Designing a nanobody against a TonB C-terminal domain

How do you cover exposed hydrophobic side chains when they sit among charged groups and backbone atoms that are comfortable in water? That is the problem at this site, formed by helix, strand and loop residues of a TonB C-terminal domain-containing protein from Spirosoma. All structures and binding effects here are model predictions, so experiments might show something different.

Target sequence: MLYHYSRLTFSQLYNSTMTPSQSNTGAINPVFPGGALALQRFVDQTKQPVSPPASETVFVEFVVNVDGSVSDYTVLKGAGMEADLEAVRIVSIMPEWTPGTIDGEPARFKFVLPIPFKD

Starting nanobody, numbered sequentially rather than by an antibody scheme: QVQLQESGGGLEQPGGSLRLSCATSGVISNFVFLGWYRQAPGKQRELVATFIQRGQTMYADFVEGRFTISRDNAKNTVYLQMNGLRPEDTAVYYCHATLPDRGKITDTDYWGQGTQVTVSS

The two are predicted to dock like this:
């Protein structure tokens, strides 16, 4: 199954890792319950402190499946082991997304979510 | 509901090797984390190495390239190859698995009963 890189804007957490070379006419991106602000709030409320404190952002790639579930987690850019593990944990407990579609049919979408630990 | 059973611990000399095995029940391809923790006497349990679901691996800094985690999905088994053993590696080693539990604050963790590794001084 081919993956589609989404241009989802998570206002303050996303944008730096999107690949502009993938364009799909008729694609509708998956949506986190409550949209980008709810996603930002979910990350902020779920994130636990890490030790030693990380000063970087972890970039986690994952797939939103046709049933809205999230899987296939990969750390693309890490910030230390505890931060990386915490970032994966946050993604793994996400609620169901509204799945994305290509030409009206549900499809699997690949995303990269920046999760900052510098606060 | 997930059972984890470790084996392969024992007594070894410094510089020696051991291979730990953990047989798992259920469907391990869906684990968020699958790997190894250890707990030395009087110390907190600490991560040694783990797989993330898709096969990416992570190691604690103290491993320093001496240990290698591997798995056999057909046998539902994860391994820890331990080389260059040191007295400070003496601990009970626990197999650890995490399944997603969407809608809750944290994933569901599963632990084995542990296998003793002792490295003589």
């Amino acid at each position: 199954m081919l993956y589609h890189y989404s241009r989802l804007t998570f206002s303050q957490l996303y944008n730096s890792t999107m690949t502009p070379s993938q364009s799909n006419t008729g694609a509708i991106n998956p949506v986190f319950p409550g949209g980008a602000l709810a996603l930002q709030r979910f990350v902020d409320q779920t994130k636990q402190p890490v030790s030693p404190p990380a000063s970087e952002t972890v970039f986690v790639e994952f797939v939103v499946n046709v049933d809205g579930s999230v899987s296939d987690y990969t750390v693309l850019k890490g910030a230390g082991m505890e931060a990386d593990l915490e970032a994966v944990r946050i993604v793994s407990i996400m609620p169901e997304w509204t799945p994305g579609t290509i030409d009206g049919e549900p499809a699997r979408f690949k995303f990269v979510l920046p999760i900052p630990f510098k606060d | 509901q997930v059972q984890l059973q470790e084996s392969g611990g024992g007594l070894e000399q410094p510089g020696g090797s051991l291979r730990l095995s953990c047989a798992t029940s259920g469907v391990i391809s869906n684990f968020v984390f699958l790997g190894w923790y250890r707990q030395a006497p009087g110390k907190q349990r600490e991560l040694v190495a783990t797989f993330i679901q898709r096969g990416q691996t992570m190691y604690a800094d103290f491993v320093e390239g001496r240990f290698t985690i591997s798995r056999d999905n057909a046998k539902n088994t994860v391994y820890l190859q331990m080389n260059g053993l040191r007295p400070e590696d003496t601990a009970v080693y626990y197999c650890h698995a995490t399944l997603p539990d969407r809608g809750k604050i944290t994933d569901t963790d599963y632990w084995g009963q542990g296998t003793q590794v002792t490295v003589s001084s």

At the start, the binder's CDR1, CDR2 and nearby framework cover the target helix from M81 to S92 and the neighbouring stretch from D72 to V75. CDR3 reaches target S69, R89 and S92. Each round mutates the template, meaning the best binder so far.

Round 1 is V32→F in CDR1, and the predicted interaction is severely undermined. Valine rests against target Y73 and S92, whereas the variant cannot be placed reliably on the target. The ring is probably too large for that space.

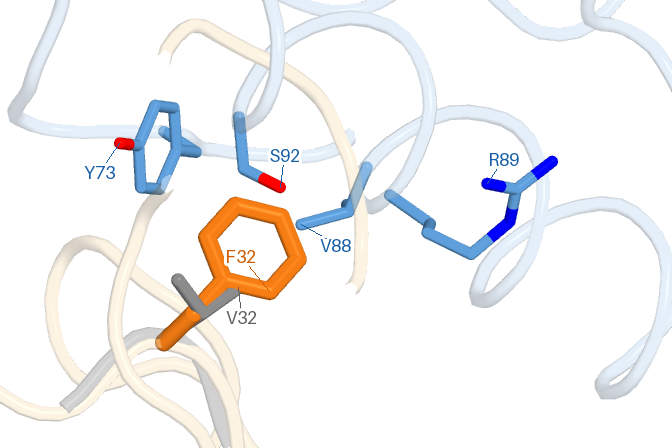
V32→F overlaid on the template's pose near target Y73, V88, R89 and S92, with the old side chain gray, the new one orange and target residues blue. In every panel, a dashed line is a polar contact in that particular model; the discussion ignores those that don't recur across predictions.

Round 2 examines R102→K in CDR3, and predicted binding is on a par with the template. Arginine touches target S69 while lysine finds no lasting partner, suggesting that this contact is worth little. Arginine stays.

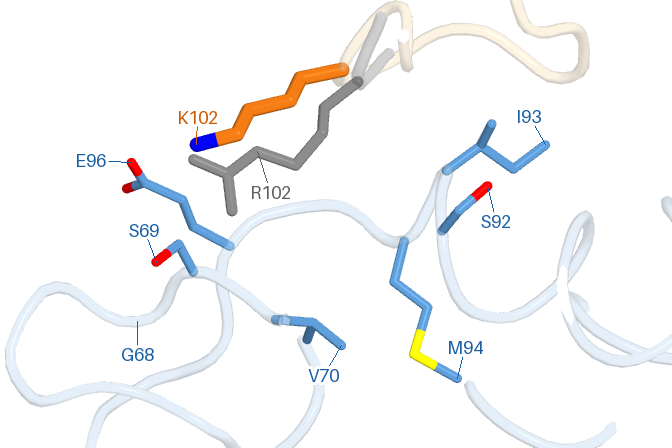
R102→K near target S69, M94 and E96.

Against the template, Q56→S in CDR2 is predicted to make a far poorer binder. Glutamine lies against target V75 and hydrogen-bonds to its backbone. Serine yields no dependable pose, plausibly because it is too short to reach that strand.

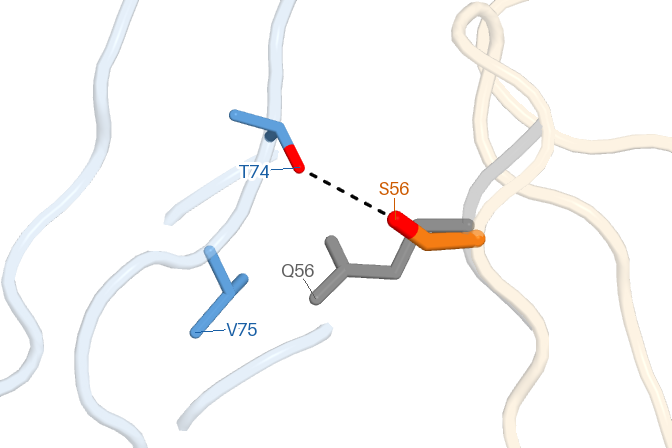
Q56→S beside target T74 and V75.

Next comes I52→S, also in CDR2, and modelled binding drops sharply. Isoleucine contacts target Y73 and V88, and the variant has no convincing placement. A small polar group would presumably leave those hydrophobic surfaces poorly covered.

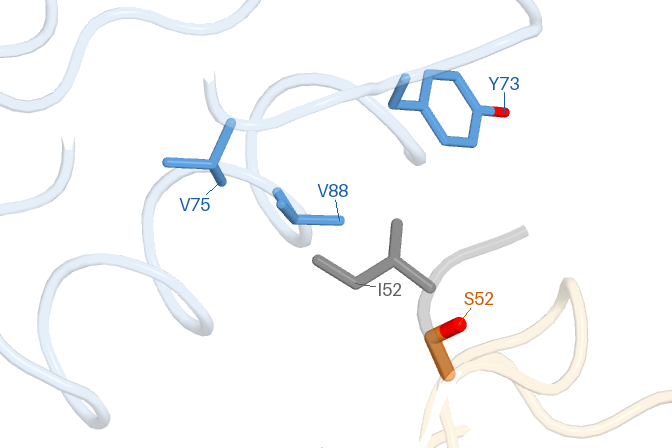
I52→S with target Y73, V75 and V88.

The G103→R mutation in CDR3 greatly enhances predicted affinity and enters the template. Glycine only grazes target I93, and arginine has no consistent contact, so direct interactions don't explain the gain. Elsewhere, binder Q56, I105 and D107 pick up target T74, F42 and R89 respectively, while binder A60 leaves target M81 and D107 loses its hydrogen bond to target S92. Replacing a flexible glycine may favor a better-fitting loop shape.

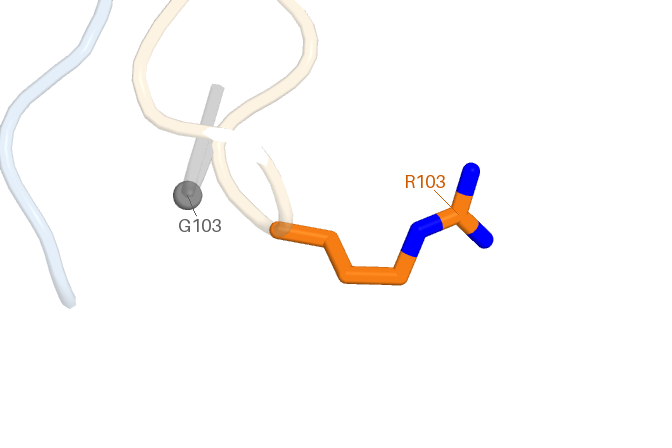
G103→R, with no target residue close enough to draw.

With P100→A in CDR3, the computed interaction is reinforced, and this mutation is carried forward too. Proline only brushes target S92 and I93, whereas alanine settles against S92, and binder A60 regains target M81. Removing the ring may let the loop sit more snugly on the helix.

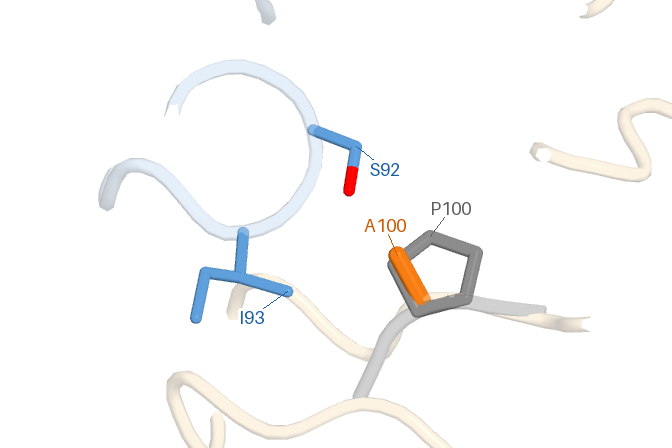
P100→A beside target S92 and I93.

Round 7 examines D107→Y in CDR3, and the result is a predicted loss relative to the template. Aspartate now lies against target R89 and I93 and forms a salt bridge with R89. Tyrosine keeps both neighbours but cannot form the bridge. Binder F33 also loses target R89, binder A60 loses target M81, and binder M58 shifts from target V75 to M81, hinting that the bulky ring unsettles the wider fit.

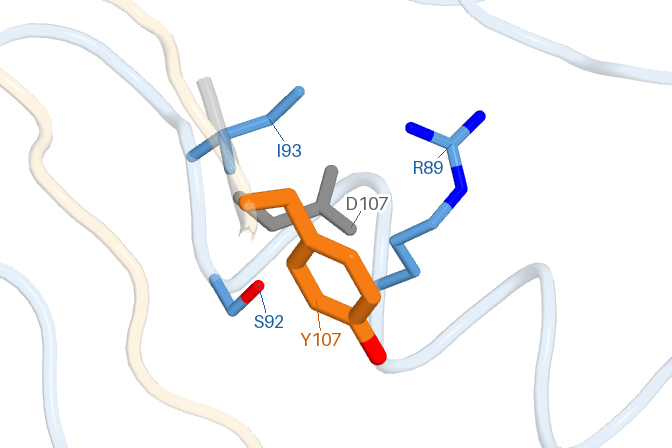
D107→Y with target R89, S92 and I93.

Compared with the template, R102→D is expected to bind far more weakly. Arginine at this stage contacts target S69 and E96, and the variant has no trustworthy pose. Repulsion between the new carboxylate and E96 is a reasonable suspect.

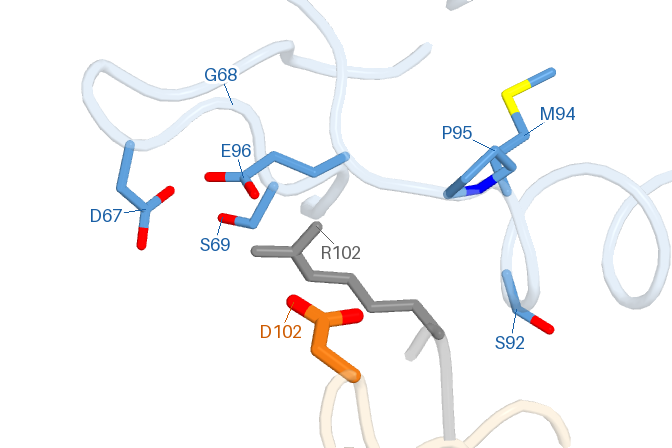
R102→D overlaid on the template's pose near target D67, S69 and E96.

Round 9 tries R102→N, and modelled binding falls steeply. Again no reliable pose emerges to show what replaces the contacts with target S69 and E96. Asparagine is neutral, so repulsion cannot be the whole explanation. Given the earlier tolerance of lysine, this position seems to need length, positive charge or both.

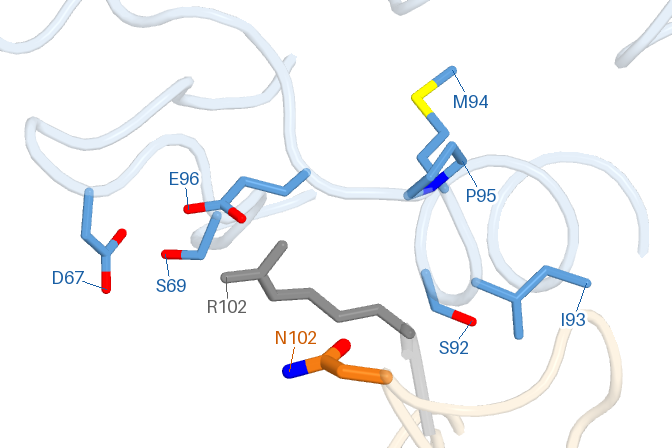
R102→N overlaid on the template's pose near target S69, M94 and E96.

The D107→S mutation is about neutral for predicted affinity, and aspartate is retained. Serine gives up the salt bridge and only skims target R89 and I93. The bridge apparently adds little overall, as often happens when both charges can be solvated instead. That also points toward bulk as tyrosine's problem.

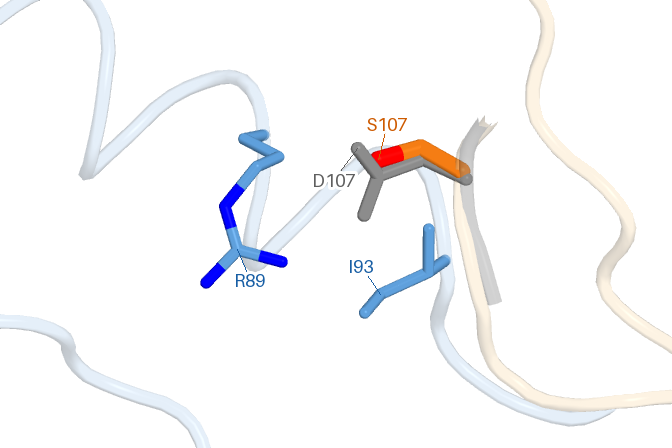
D107→S beside target R89 and I93.

Due to Q53→G in CDR2, the predicted interaction is strengthened, giving a new template. Glutamine hydrogen-bonds to target Y73 and the D72 backbone and leans on Y73, while glycine hardly reaches Y73. Meanwhile binder I52 gains target L85, and binder M58 trades target V75 for M81. Perhaps glycine lets CDR2 settle toward the helix, repaying the lost hydrogen bonds.

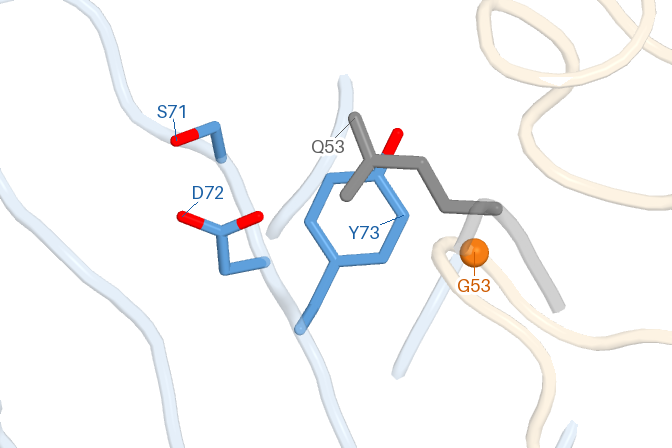
Q53→G with target S71, D72 and Y73.

For F33→M in CDR1, the result is a large loss in predicted binding. Phenylalanine spans target L85, V88 and R89, but methionine holds only L85, and binder M58 moves back from target M81 to V75. A broad, rigid ring seems to cover adjacent helical turns in a way that a flexible chain cannot.

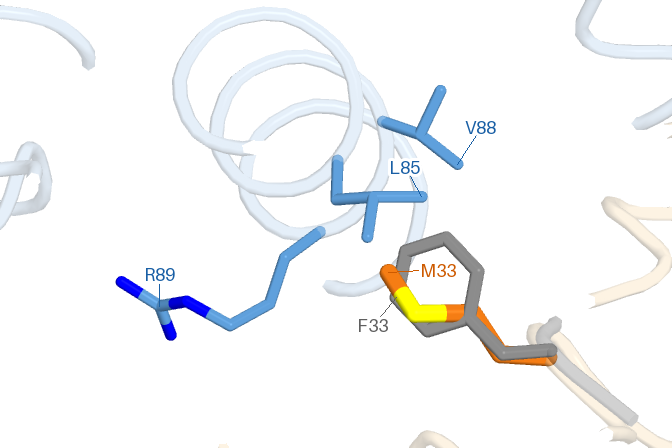
F33→M against target L85, V88 and R89.

Against the template, D107→V is predicted to leave binding essentially unchanged, and it is not adopted. Valine still touches target R89, without the salt bridge. Binder F33 loses target R89 and binder I52 loses target L85, apparently at little cost. As with serine, a compact neutral residue seems sufficient.

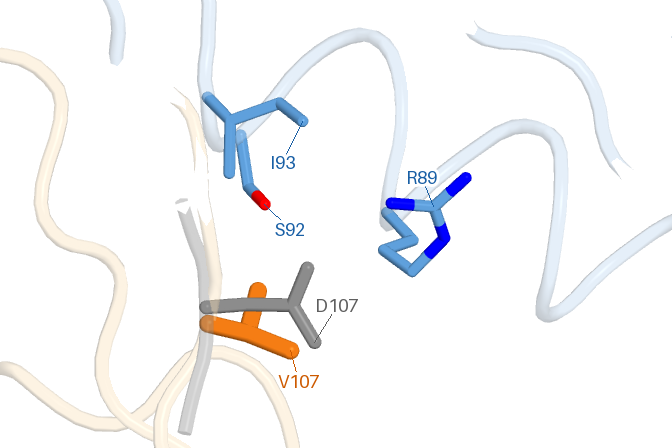
D107→V near target R89, S92 and I93.

Round 14 tries M58→W in CDR2, and binding drops, according to the model. Methionine lies across target M81, D84 and L85. Tryptophan keeps D84 and reaches V75 but gives up the two hydrophobic helix residues, probably because its rigid ring follows this surface less well.

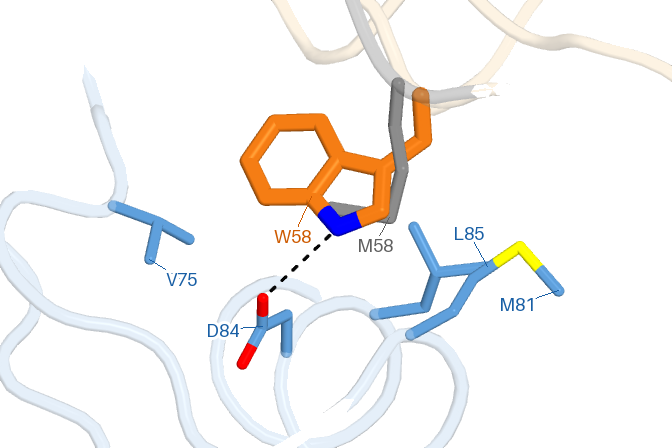
M58→W with target V75, M81, D84 and L85.

The D107→K mutation greatly reduces predicted affinity. Lysine still contacts target R89, but two positive groups now stand where the salt bridge was. Since serine and valine are tolerated, charge repulsion is a likelier cause than the missing bridge.

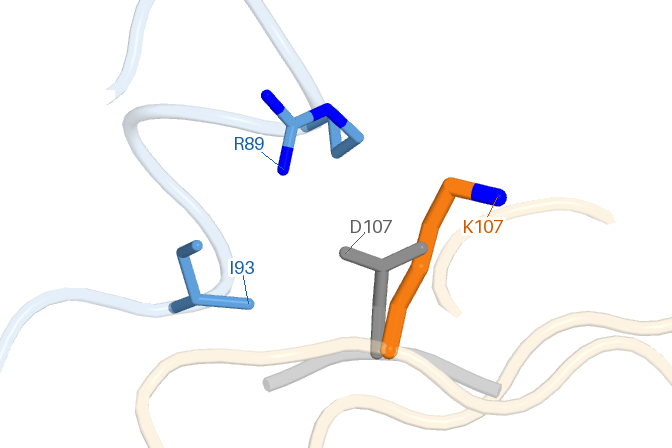
D107→K beside target R89 and I93.

With T106→F in CDR3, the modelled interaction is badly weakened. Both side chains make only glancing contact with target I93, and the losses lie elsewhere: binder F33 leaves target R89, binder I105 leaves target F42, and the salt bridge from binder D107 breaks. The ring may distort the loop that positions those CDR3 neighbours.

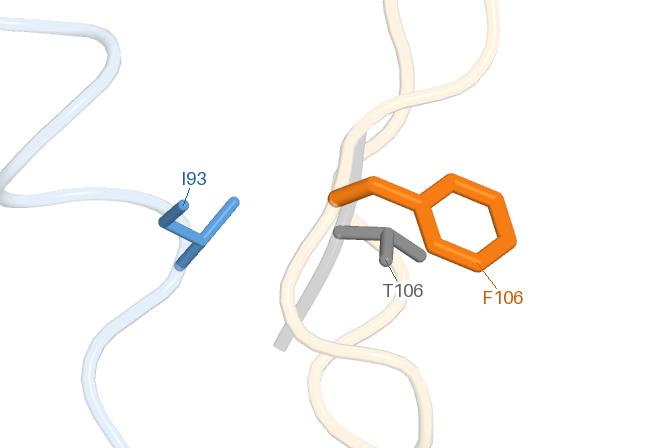
T106→F near target I93.

Round 17 examines R102→K on the updated template, and predicted binding comes out level. Arginine contacts target S69 and hydrogen-bonds to the M94 backbone. Lysine bonds to the target's V70 backbone instead, while binder R54 loses its packing against target D72. Either long cation appears to serve, and arginine stays.

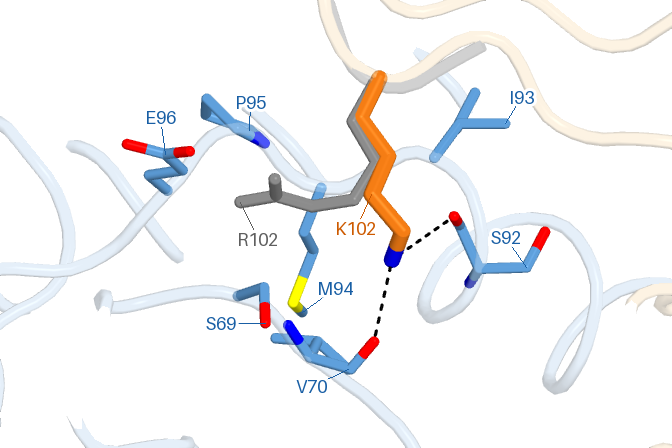
R102→K with target S69, V70, M94 and E96.

The best design is the round 11 template, which carries Q53→G, P100→A and G103→R. It is predicted to bind far better than the starting nanobody, with a confidently modelled interface.

Final sequence: QVQLQESGGGLEQPGGSLRLSCATSGVISNFVFLGWYRQAPGKQRELVATFIGRGQTMYADFVEGRFTISRDNAKNTVYLQMNGLRPEDTAVYYCHATLADRRKITDTDYWGQGTQVTVSS

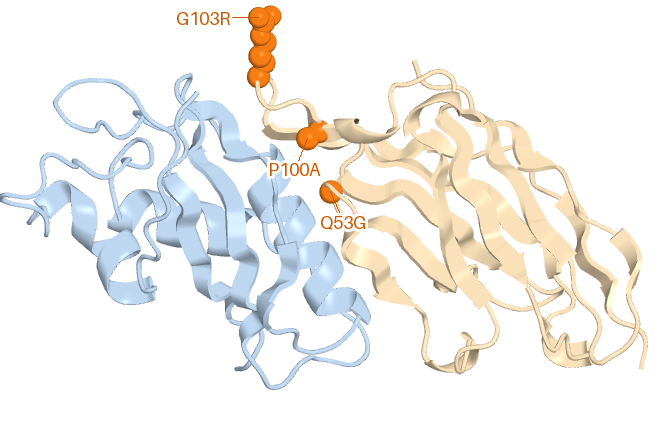
The final complex, with the target pale blue, the binder pale orange and side chains that differ from the start as orange spheres.

For this target, the predictions favor a closely fitted hydrophobic centre over its Y73 and the helix from M81 to S92. On the binder that means compact V32, aromatic F33, aliphatic I52 and flexible M58. Around that centre they favor Q56, long enough to hydrogen-bond to the target's V75 backbone, and arginine or lysine at binder position 102. Binder I105 on target F42 and I93, and binder R54 paired with target D72, also belong to the modelled interface, though neither is tested by mutation.

In the binder's loops, the predictions prefer G53, A100 and R103, probably for how they position other residues. Position 107 accepts a compact acidic or neutral side chain. The changes to avoid are large rings at 32, 58, 106 and 107, methionine in place of the ring at 33, short polar residues at 52, 56 and 102, and a positive charge at 107 facing the target's R89.